Target, a DUF3291 domain-containing protein from Microbacteriaceae: MPGSPWTSVLELDPGHEYVVMATRFTVQSRRRLLGIMASTQQLWQSLPTTAGLAGHQFAVAPVRGTLSTLTAWRDRPSLDAFVRGPLHASLATDTRPLMQASRFVDWVTLGSDLPPTWRGADDRLDAA

Starting binder, a nanobody: EVQLVESGGGLVQAGGSLRLSCVASGITYNLFLMAWYRQPPGNERDWVATILDDFTLYADSVKGRFTVSRDNAKNTLYLQMNSLEPEDTATYYCWDWLNNIWGQGTLVTVSS

Folding the sequences together gives this model.
Amino acid sequence: MPGSPWTSVLELDPGHEYVVMATRFTVQSRRRLLGIMASTQQLWQSLPTTAGLAGHQFAVAPVRGTLSTLTAWRDRPSLDAFVRGPLHASLATDTRPLMQASRFVDWVTLGSDLPPTWRGADDRLDAA
Amino acid sequence: EVQLVESGGGLVQAGGSLRLSCVASGITYNLFLMAWYRQPPGNERDWVATILDDFTLYADSVKGRFTVSRDNAKNTLYLQMNSLEPEDTATYYCWDWLNNIWGQGTLVTVSS
Repeated sequence: MPGSPWTSVLELDPGHEYVVMATRFTVQSRRRLLGIMASTQQLWQSLPTTAGLAGHQFAVAPVRGTLSTLTAWRDRPSLDAFVRGPLHASLATDTRPLMQASRFVDWVTLGSDLPPTWRGADDRLDAA
Repeated sequence: EVQLVESGGGLVQAGGSLRLSCVASGITYNLFLMAWYRQPPGNERDWVATILDDFTLYADSVKGRFTVSRDNAKNTLYLQMNSLEPEDTATYYCWDWLNNIWGQGTLVTVSS
């Protein structure tokens, strides 16, 4: 599956509990997937300075029409602030008409267990 | 280290054509999910076109005039620009979405 490498934003503390969020977006067509990609430039530019973001990874499966995300957060308030923030809200509004389905899940893991794996994230997304 | 290097910019008369290149250097590179952006003088960077595998999408302002293609043997992404207008004047950048890597840009000036 074509994807970005895991990108660490913060130095990880092996004993600290991080919040991991996984998302899977299914879009109606490859054309709509490209439309979503075009909308994400501001998000990519914001990641190095996003408060509490410890790391991220993205994957695209064009045959299935999916965009998947993994993010790791130092704490729940930081994740919540990002989700409620204007950049994420604007992106969600712009991309909602392009989506067929979306799924998301979060869980806690130790810094020693980061980065998360796509297999582990997909298993959790499937169970949700 | 992977780098993207744009070239092919220059001065061209309105109605003319120009082909931009974006060469991935360093290591062998798959140009799977790439985009062209442009930044007009004094303005923000605007999306121009995206290629995902063999499928393309264009901004309305360039649709029918610009074509994205790639040559994986040369690790090169192309932007063919036809029927150029003065409003196309900008620095053009290629962007690798998966790796979040930008080129340095190449300036295109379209004179009336």

The site centres on a helical stretch of the target carrying Leu34, Met37, Ala38, Gln41 and Trp44. Nearby are strand residues Phe58 and Val60, and loops carrying Pro2 and Pro62. The nanobody starts with CDR2 against target Leu34, CDR3 around Trp44, and framework aromatics on Ala38 and Gln41.

Numbering is sequential along each chain and follows no antibody scheme. All structures and binding outcomes here are computed, with no experiment behind them. Each variant is built on and compared with the incumbent, the best design so far.

## Variant 1: T50V

The predicted binding call for T50V is a loss. In CDR2, Thr50 rests against target Leu34. Valine swaps its hydroxyl for a methyl, and the variant finds no reliable placement. The hydroxyl may matter, though no contact shows why.

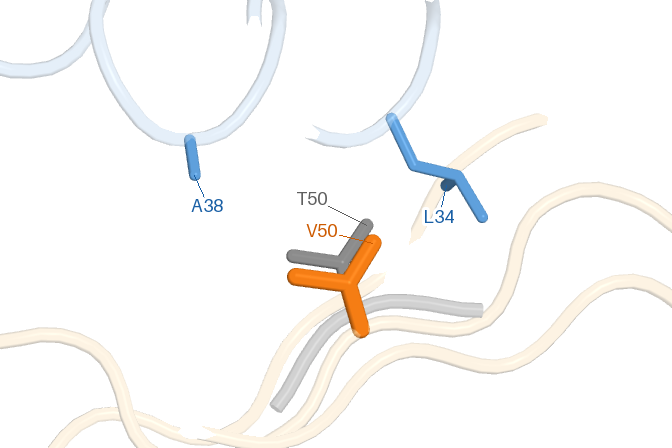
T50V overlaid on the earlier pose by target Leu34 and Ala38, with the old side chain gray, the new orange and target residues blue. Each close-up shows one of several predicted models, with close polar atoms joined by dashes; the discussion ignores those that don't recur across predictions.

## Variant 2: W95Y, L98F, N99R

Together, W95Y, L98F and N99R seem to help predicted binding greatly, and this variant becomes the incumbent. All lie in CDR3. Trp95 lay against target Gln41 and Trp44, whereas Tyr95 hydrogen-bonds to Trp44. Leu98 reached target Pro2 and Gly3; the larger Phe98 adds Ser4, Phe58 and Val60. Arg99, like the asparagine before it, only grazes target Pro5. This variant alone cannot apportion the credit.

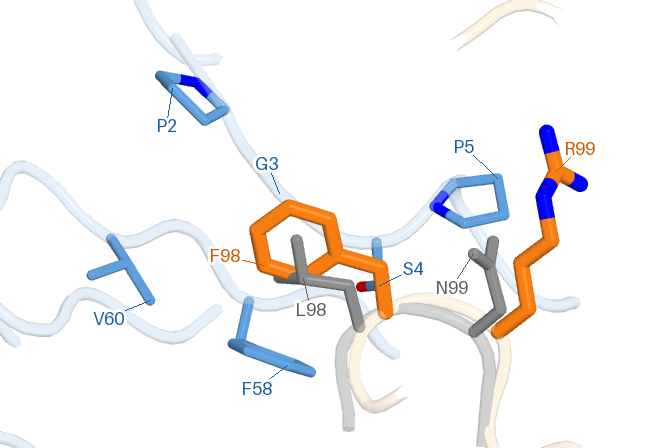
L98F and N99R with target Pro2, Gly3, Ser4, Pro5, Phe58 and Val60.

## Variant 3: Y95W

Y95W probably leaves the binder holding the target far less tightly. The restored tryptophan leans on target Gln41 without tyrosine's hydrogen bond to Trp44. Binder Tyr37 also loses its hydrogen bond to Gln41, and binder Asp54 its salt bridge to target Arg30. This reversion suggests that Tyr95 contributes to the earlier gain.

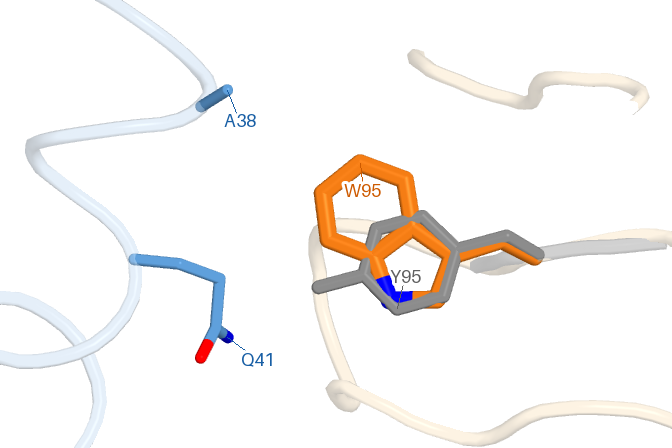
Y95W by target Ala38 and Gln41, with the old binder overlaid on the new pose.

## Variant 4: F98H

For the F98H variant, binding probably deteriorates sharply. Phe98 spans the target's N-terminal loop, Phe58 and Val60, but with histidine the model cannot settle on a pose. A polar ring plausibly suits this largely nonpolar patch poorly.

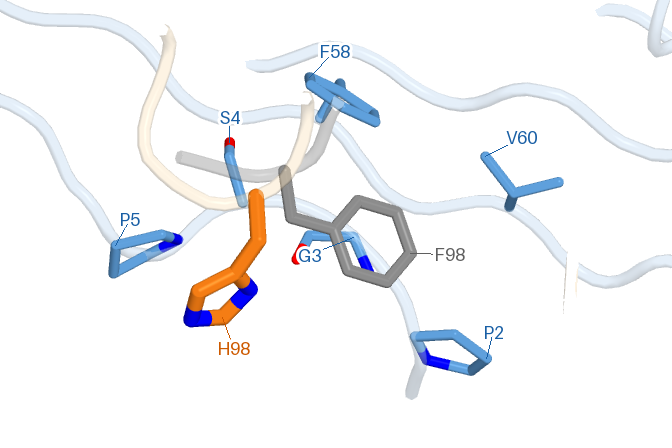
F98H with target Pro2 to Pro5, Phe58 and Val60.

## Variant 5: L33Y, L57I, F98R

The predicted call for L33Y, L57I and F98R is a large loss. Binder Leu33, in CDR1, had touched target Met37, and Leu57, in CDR2, target Leu34. No dependable pose remains. A charge in Phe98's nonpolar patch is a reasonable suspect, but the added bulk at 33 or altered branching at 57 could also be responsible.

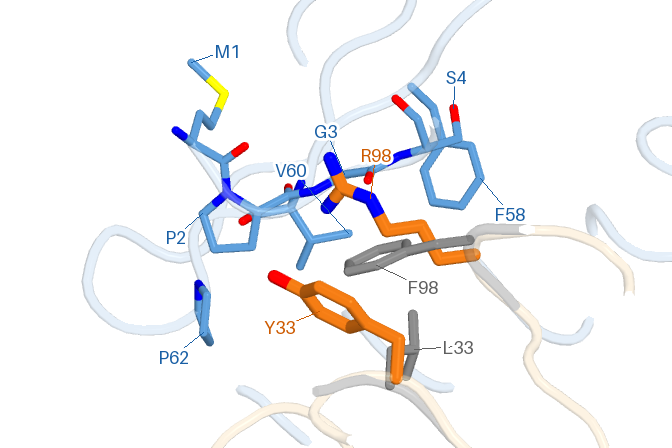
F98R and L33Y overlaid on the earlier pose near target Pro2, Phe58, Val60 and Pro62.

## Variant 6: L52W

L52W seems to hurt predicted binding badly. In CDR2, Leu52 sits against target Leu34 and Pro62; tryptophan adds target Arg30, Leu33 and Val60. Meanwhile binder Tyr95 and Trp97 lose their hydrogen bonds to target Trp44, and binder Asn100 leaves it too. The large ring may shift the whole binder, so that a local gain costs contacts elsewhere.

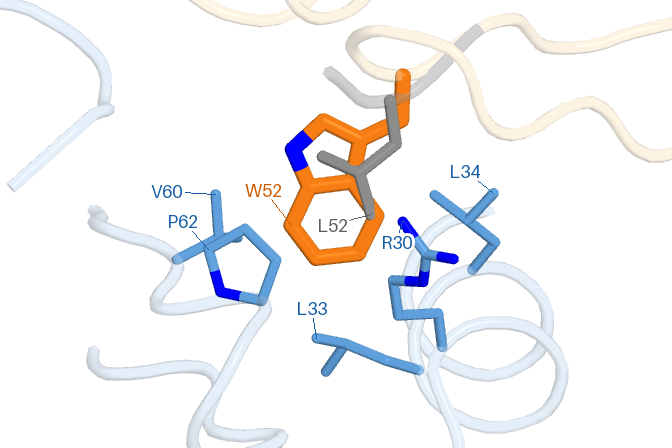
L52W among target Arg30, Leu33, Leu34, Val60 and Pro62.

## Variant 7: F98L

F98L probably leaves the binder attached far less tightly. Leucine keeps target Gly3 and Phe58 but gives up Pro2, Ser4 and Val60. Binder Trp97 loses its backbone hydrogen bond to target Trp44, and new packing by the framework does not appear to compensate. In this incumbent, phenylalanine's reach seems valuable.

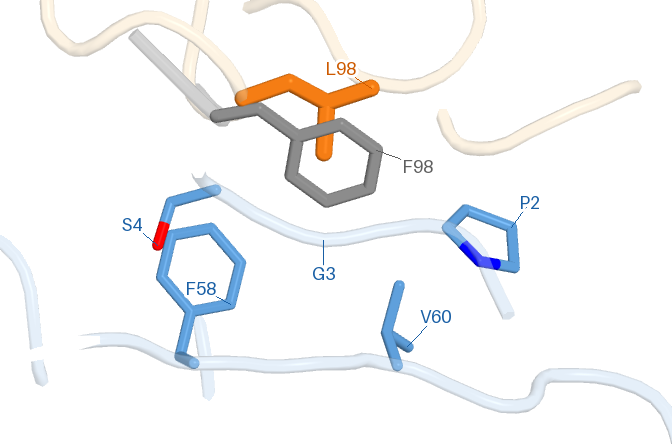
F98L with target Pro2, Gly3, Ser4, Phe58 and Val60.

## Variant 8: L52I, L57S, Y95R

With L52I, L57S and Y95R, binding probably deteriorates severely. Both leucines had covered target Leu34, and Tyr95 had hydrogen-bonded to target Trp44. The variant disturbs both regions at once and cannot be placed with confidence, so no single mutation can be blamed.

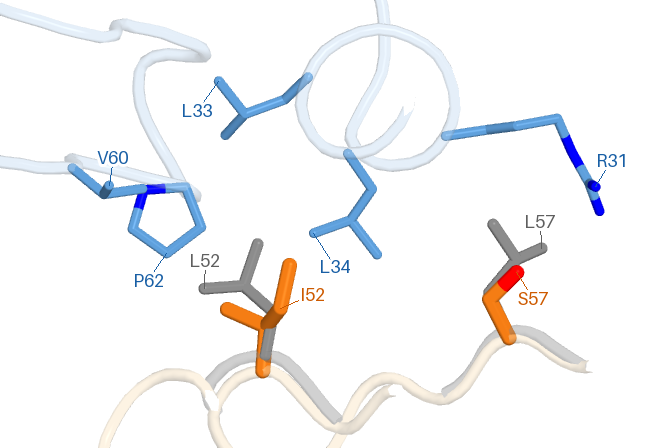
L52I and L57S overlaid on the earlier pose near target Arg31, Leu34 and Pro62.

## Variant 9: L57D

The predicted call for L57D is a gain, making it the incumbent. Aspartate retains leucine's contact with target Leu34 and adds a hydrogen bond to the backbone of target Gly35. A carboxylate plausibly suits this spot, where it can accept a backbone hydrogen bond close to the target's arginines. Elsewhere, binder Tyr37 switches its hydrogen bond from target Gln41 to the Ala38 backbone, binder Leu33 reaches target Phe58, and the Asp54 salt bridge goes.

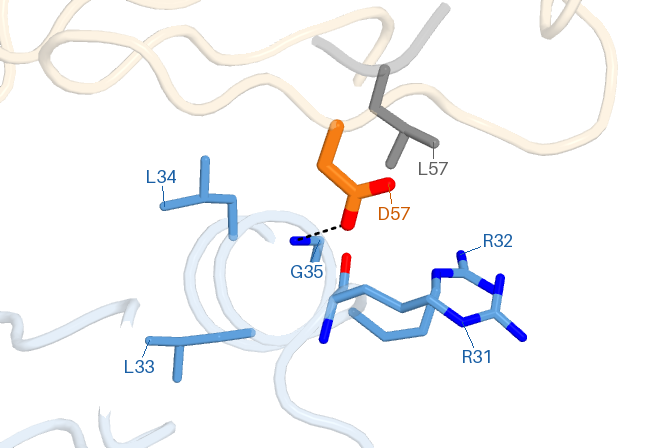
L57D beside target Arg31, Arg32, Leu34 and Gly35.

## Variant 10: L33Y, Y95S, N100F

L33Y, Y95S and N100F together seem to hurt predicted binding greatly. In the incumbent, binder Leu33 meets target Met37 and Phe58, Tyr95 now rests on target Gln41, and Asn100 in CDR3 skims the helix around Trp44. The variant has no trustworthy pose. Crowding at 33 or a gap at 95 could explain this, but neither is tested alone.

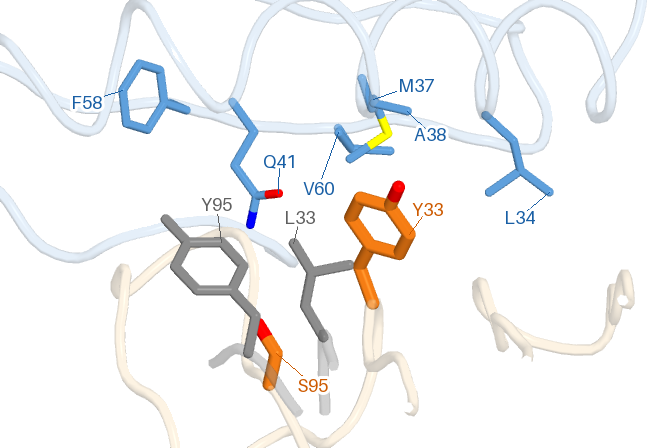
L33Y and Y95S near target Met37, Ala38, Gln41 and Phe58.

## Variant 11: N30G

N30G probably leaves the binder gripping more tightly, and it becomes the incumbent. Neither residue at this CDR1 position touches the target consistently, and binder Phe32 and Trp47 lose contact with target Pro2 and Leu34, respectively. The contacts do not explain the gain; glycine may let the loop adopt a more favorable shape.

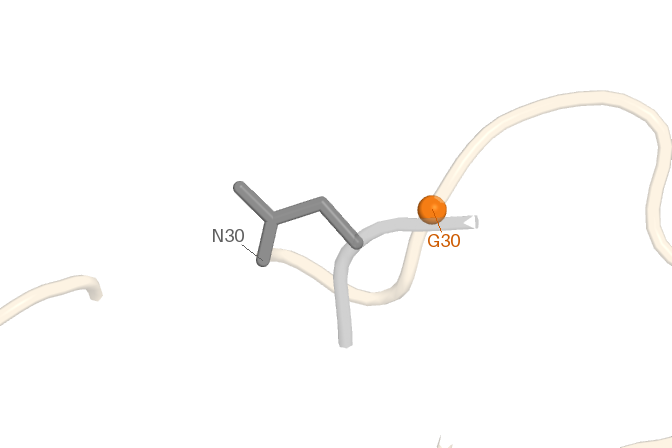
N30G, with no target residue close enough to be drawn.

## Variant 12: N100P

For the N100P variant, binding probably deteriorates. Asn100 only brushes target Gln41, Trp44, Gln45 and Pro48, while proline settles against Trp44. That contact does not explain a loss, but proline's rigid backbone may suit CDR3 poorly.

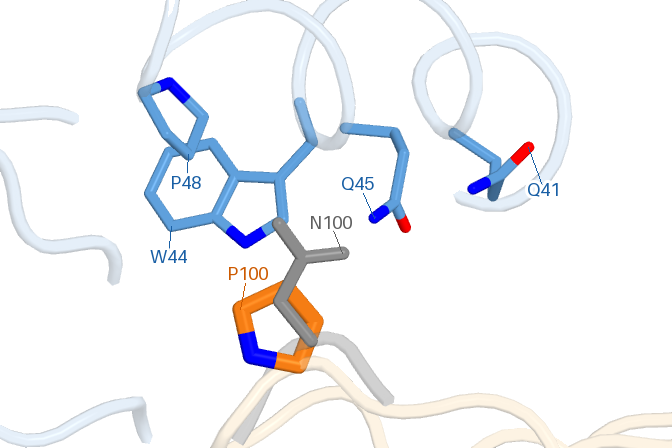
N100P with target Gln41, Trp44, Gln45 and Pro48.

## Variant 13: T50V

On this incumbent, the predicted call for T50V is a large loss. Valine touches target Leu34 just as threonine does, yet binder Asp57 comes away from Leu34 and binder Trp97 from target Phe58. Both tests of valine suggest that threonine offers something beyond shape, perhaps by positioning its neighbors.

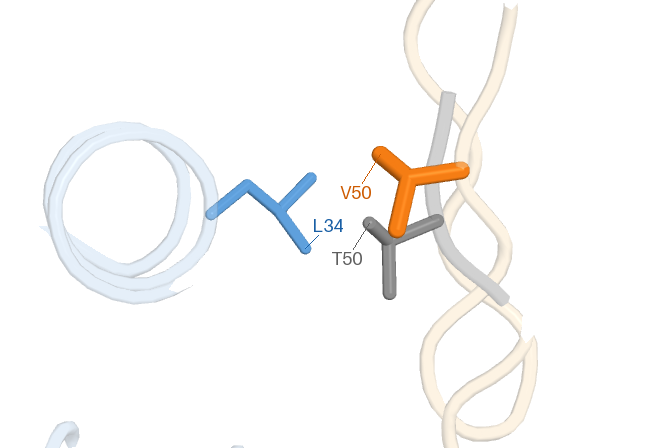
T50V against target Leu34.

## Variant 14: Y29I, L52I, F55H

Y29I, L52I and F55H seem to hurt predicted binding substantially. In CDR1, position 29 loses its faint touch on target Pro5. In CDR2, Ile52 keeps target Pro2, Leu34 and Pro62 but drops Val60, and His55 keeps Pro62 but drops Val63. Binder Tyr37 also loses its hydrogen bond to target Ala38. Thinner nonpolar coverage is a plausible shared cause.

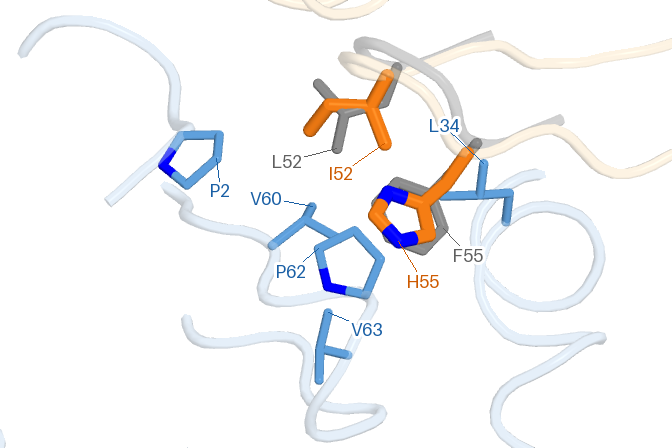
L52I and F55H with target Pro2, Leu34, Val60, Pro62 and Val63.

## Variant 15: F98L

F98L now probably leaves the binder holding about as tightly, and the incumbent stays. Leucine keeps target Gly3 and Ser4 and loses only Phe58. Phe98 no longer reaches target Pro2 or Val60 in this incumbent, so there may be less to lose than in variant 7. A mutation's effect depends on its background.

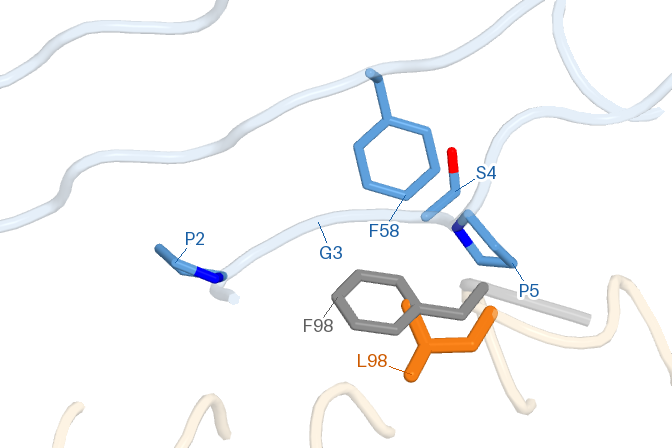
F98L with target Pro2 to Pro5 and Phe58.

## Variant 16: L33I, Y95L, F98L

With L33I, Y95L and F98L, binding probably deteriorates. Ile33 still meets target Met37 and Phe58, Leu95 still meets Gln41, and Leu98 keeps Ser4 and Phe58 but loses Gly3. Binder Asn100 gains a hydrogen bond to target Trp44, while binder Trp102 loses one to Gln45 and Leu52 leaves Pro62. Since F98L alone makes little difference here, suspicion falls on the other mutations or the combination.

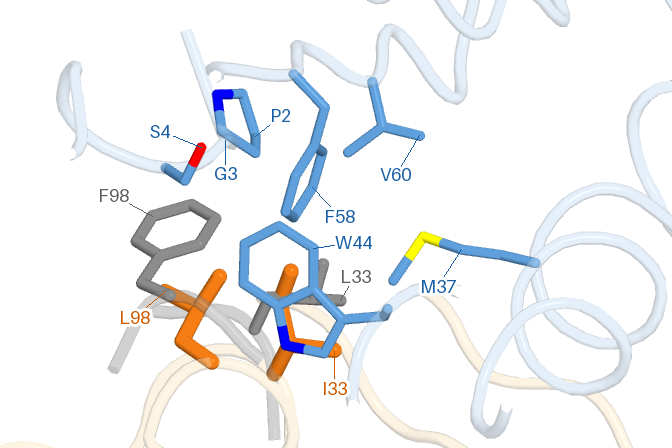
F98L and L33I near target Gly3, Ser4, Met37, Trp44 and Phe58.

## What the target wants

The best design is variant 11, carrying N30G, L57D, W95Y, L98F and N99R. It is predicted to bind far better than the start, with a confidently modelled interface.

Final sequence: EVQLVESGGGLVQAGGSLRLSCVASGITYGLFLMAWYRQPPGNERDWVATILDDFTDYADSVKGRFTVSRDNAKNTLYLQMNSLEPEDTATYYCYDWFRNIWGQGTLVTVSS

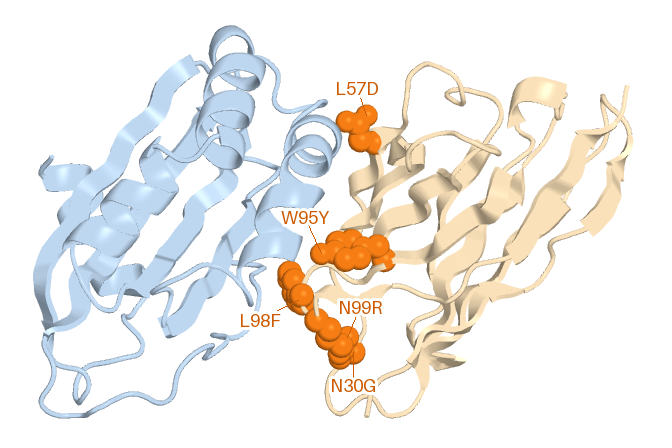
The final complex, with the target pale blue, the binder pale orange and side chains that differ from the start as orange spheres.

The predictions favor an aromatic CDR3. Binder Trp97, never varied, lies across target Met37, Ala38, Gln41, Trp44 and Phe58. Position 95, by target Gln41, prefers tyrosine to tryptophan. Position 98 needs a nonpolar side chain against target Gly3, Ser4 and Phe58, with phenylalanine safer than leucine.

In CDR2, they favor threonine at 50 and leucine at 52 over target Leu34, with Phe55 retained on Pro62 and Val63. Position 57 suits aspartate, which hydrogen-bonds to target Gly35 and, like binder Asp60, forms a salt bridge with target Arg32 in the final model. Binder Leu33 and framework Tyr37, Trp47 and Trp102 complete the grip on the helix. Glycine at 30 is favored without touching the target, while Arg99's contribution is unknown.

The predictions argue against valine at 50, tryptophan at 52 or 95, histidine at 98 and proline at 100. Tyrosine at 33, isoleucine at 52 and arginine at 95 or 98 appear only in losing combinations, so the case against them is weaker.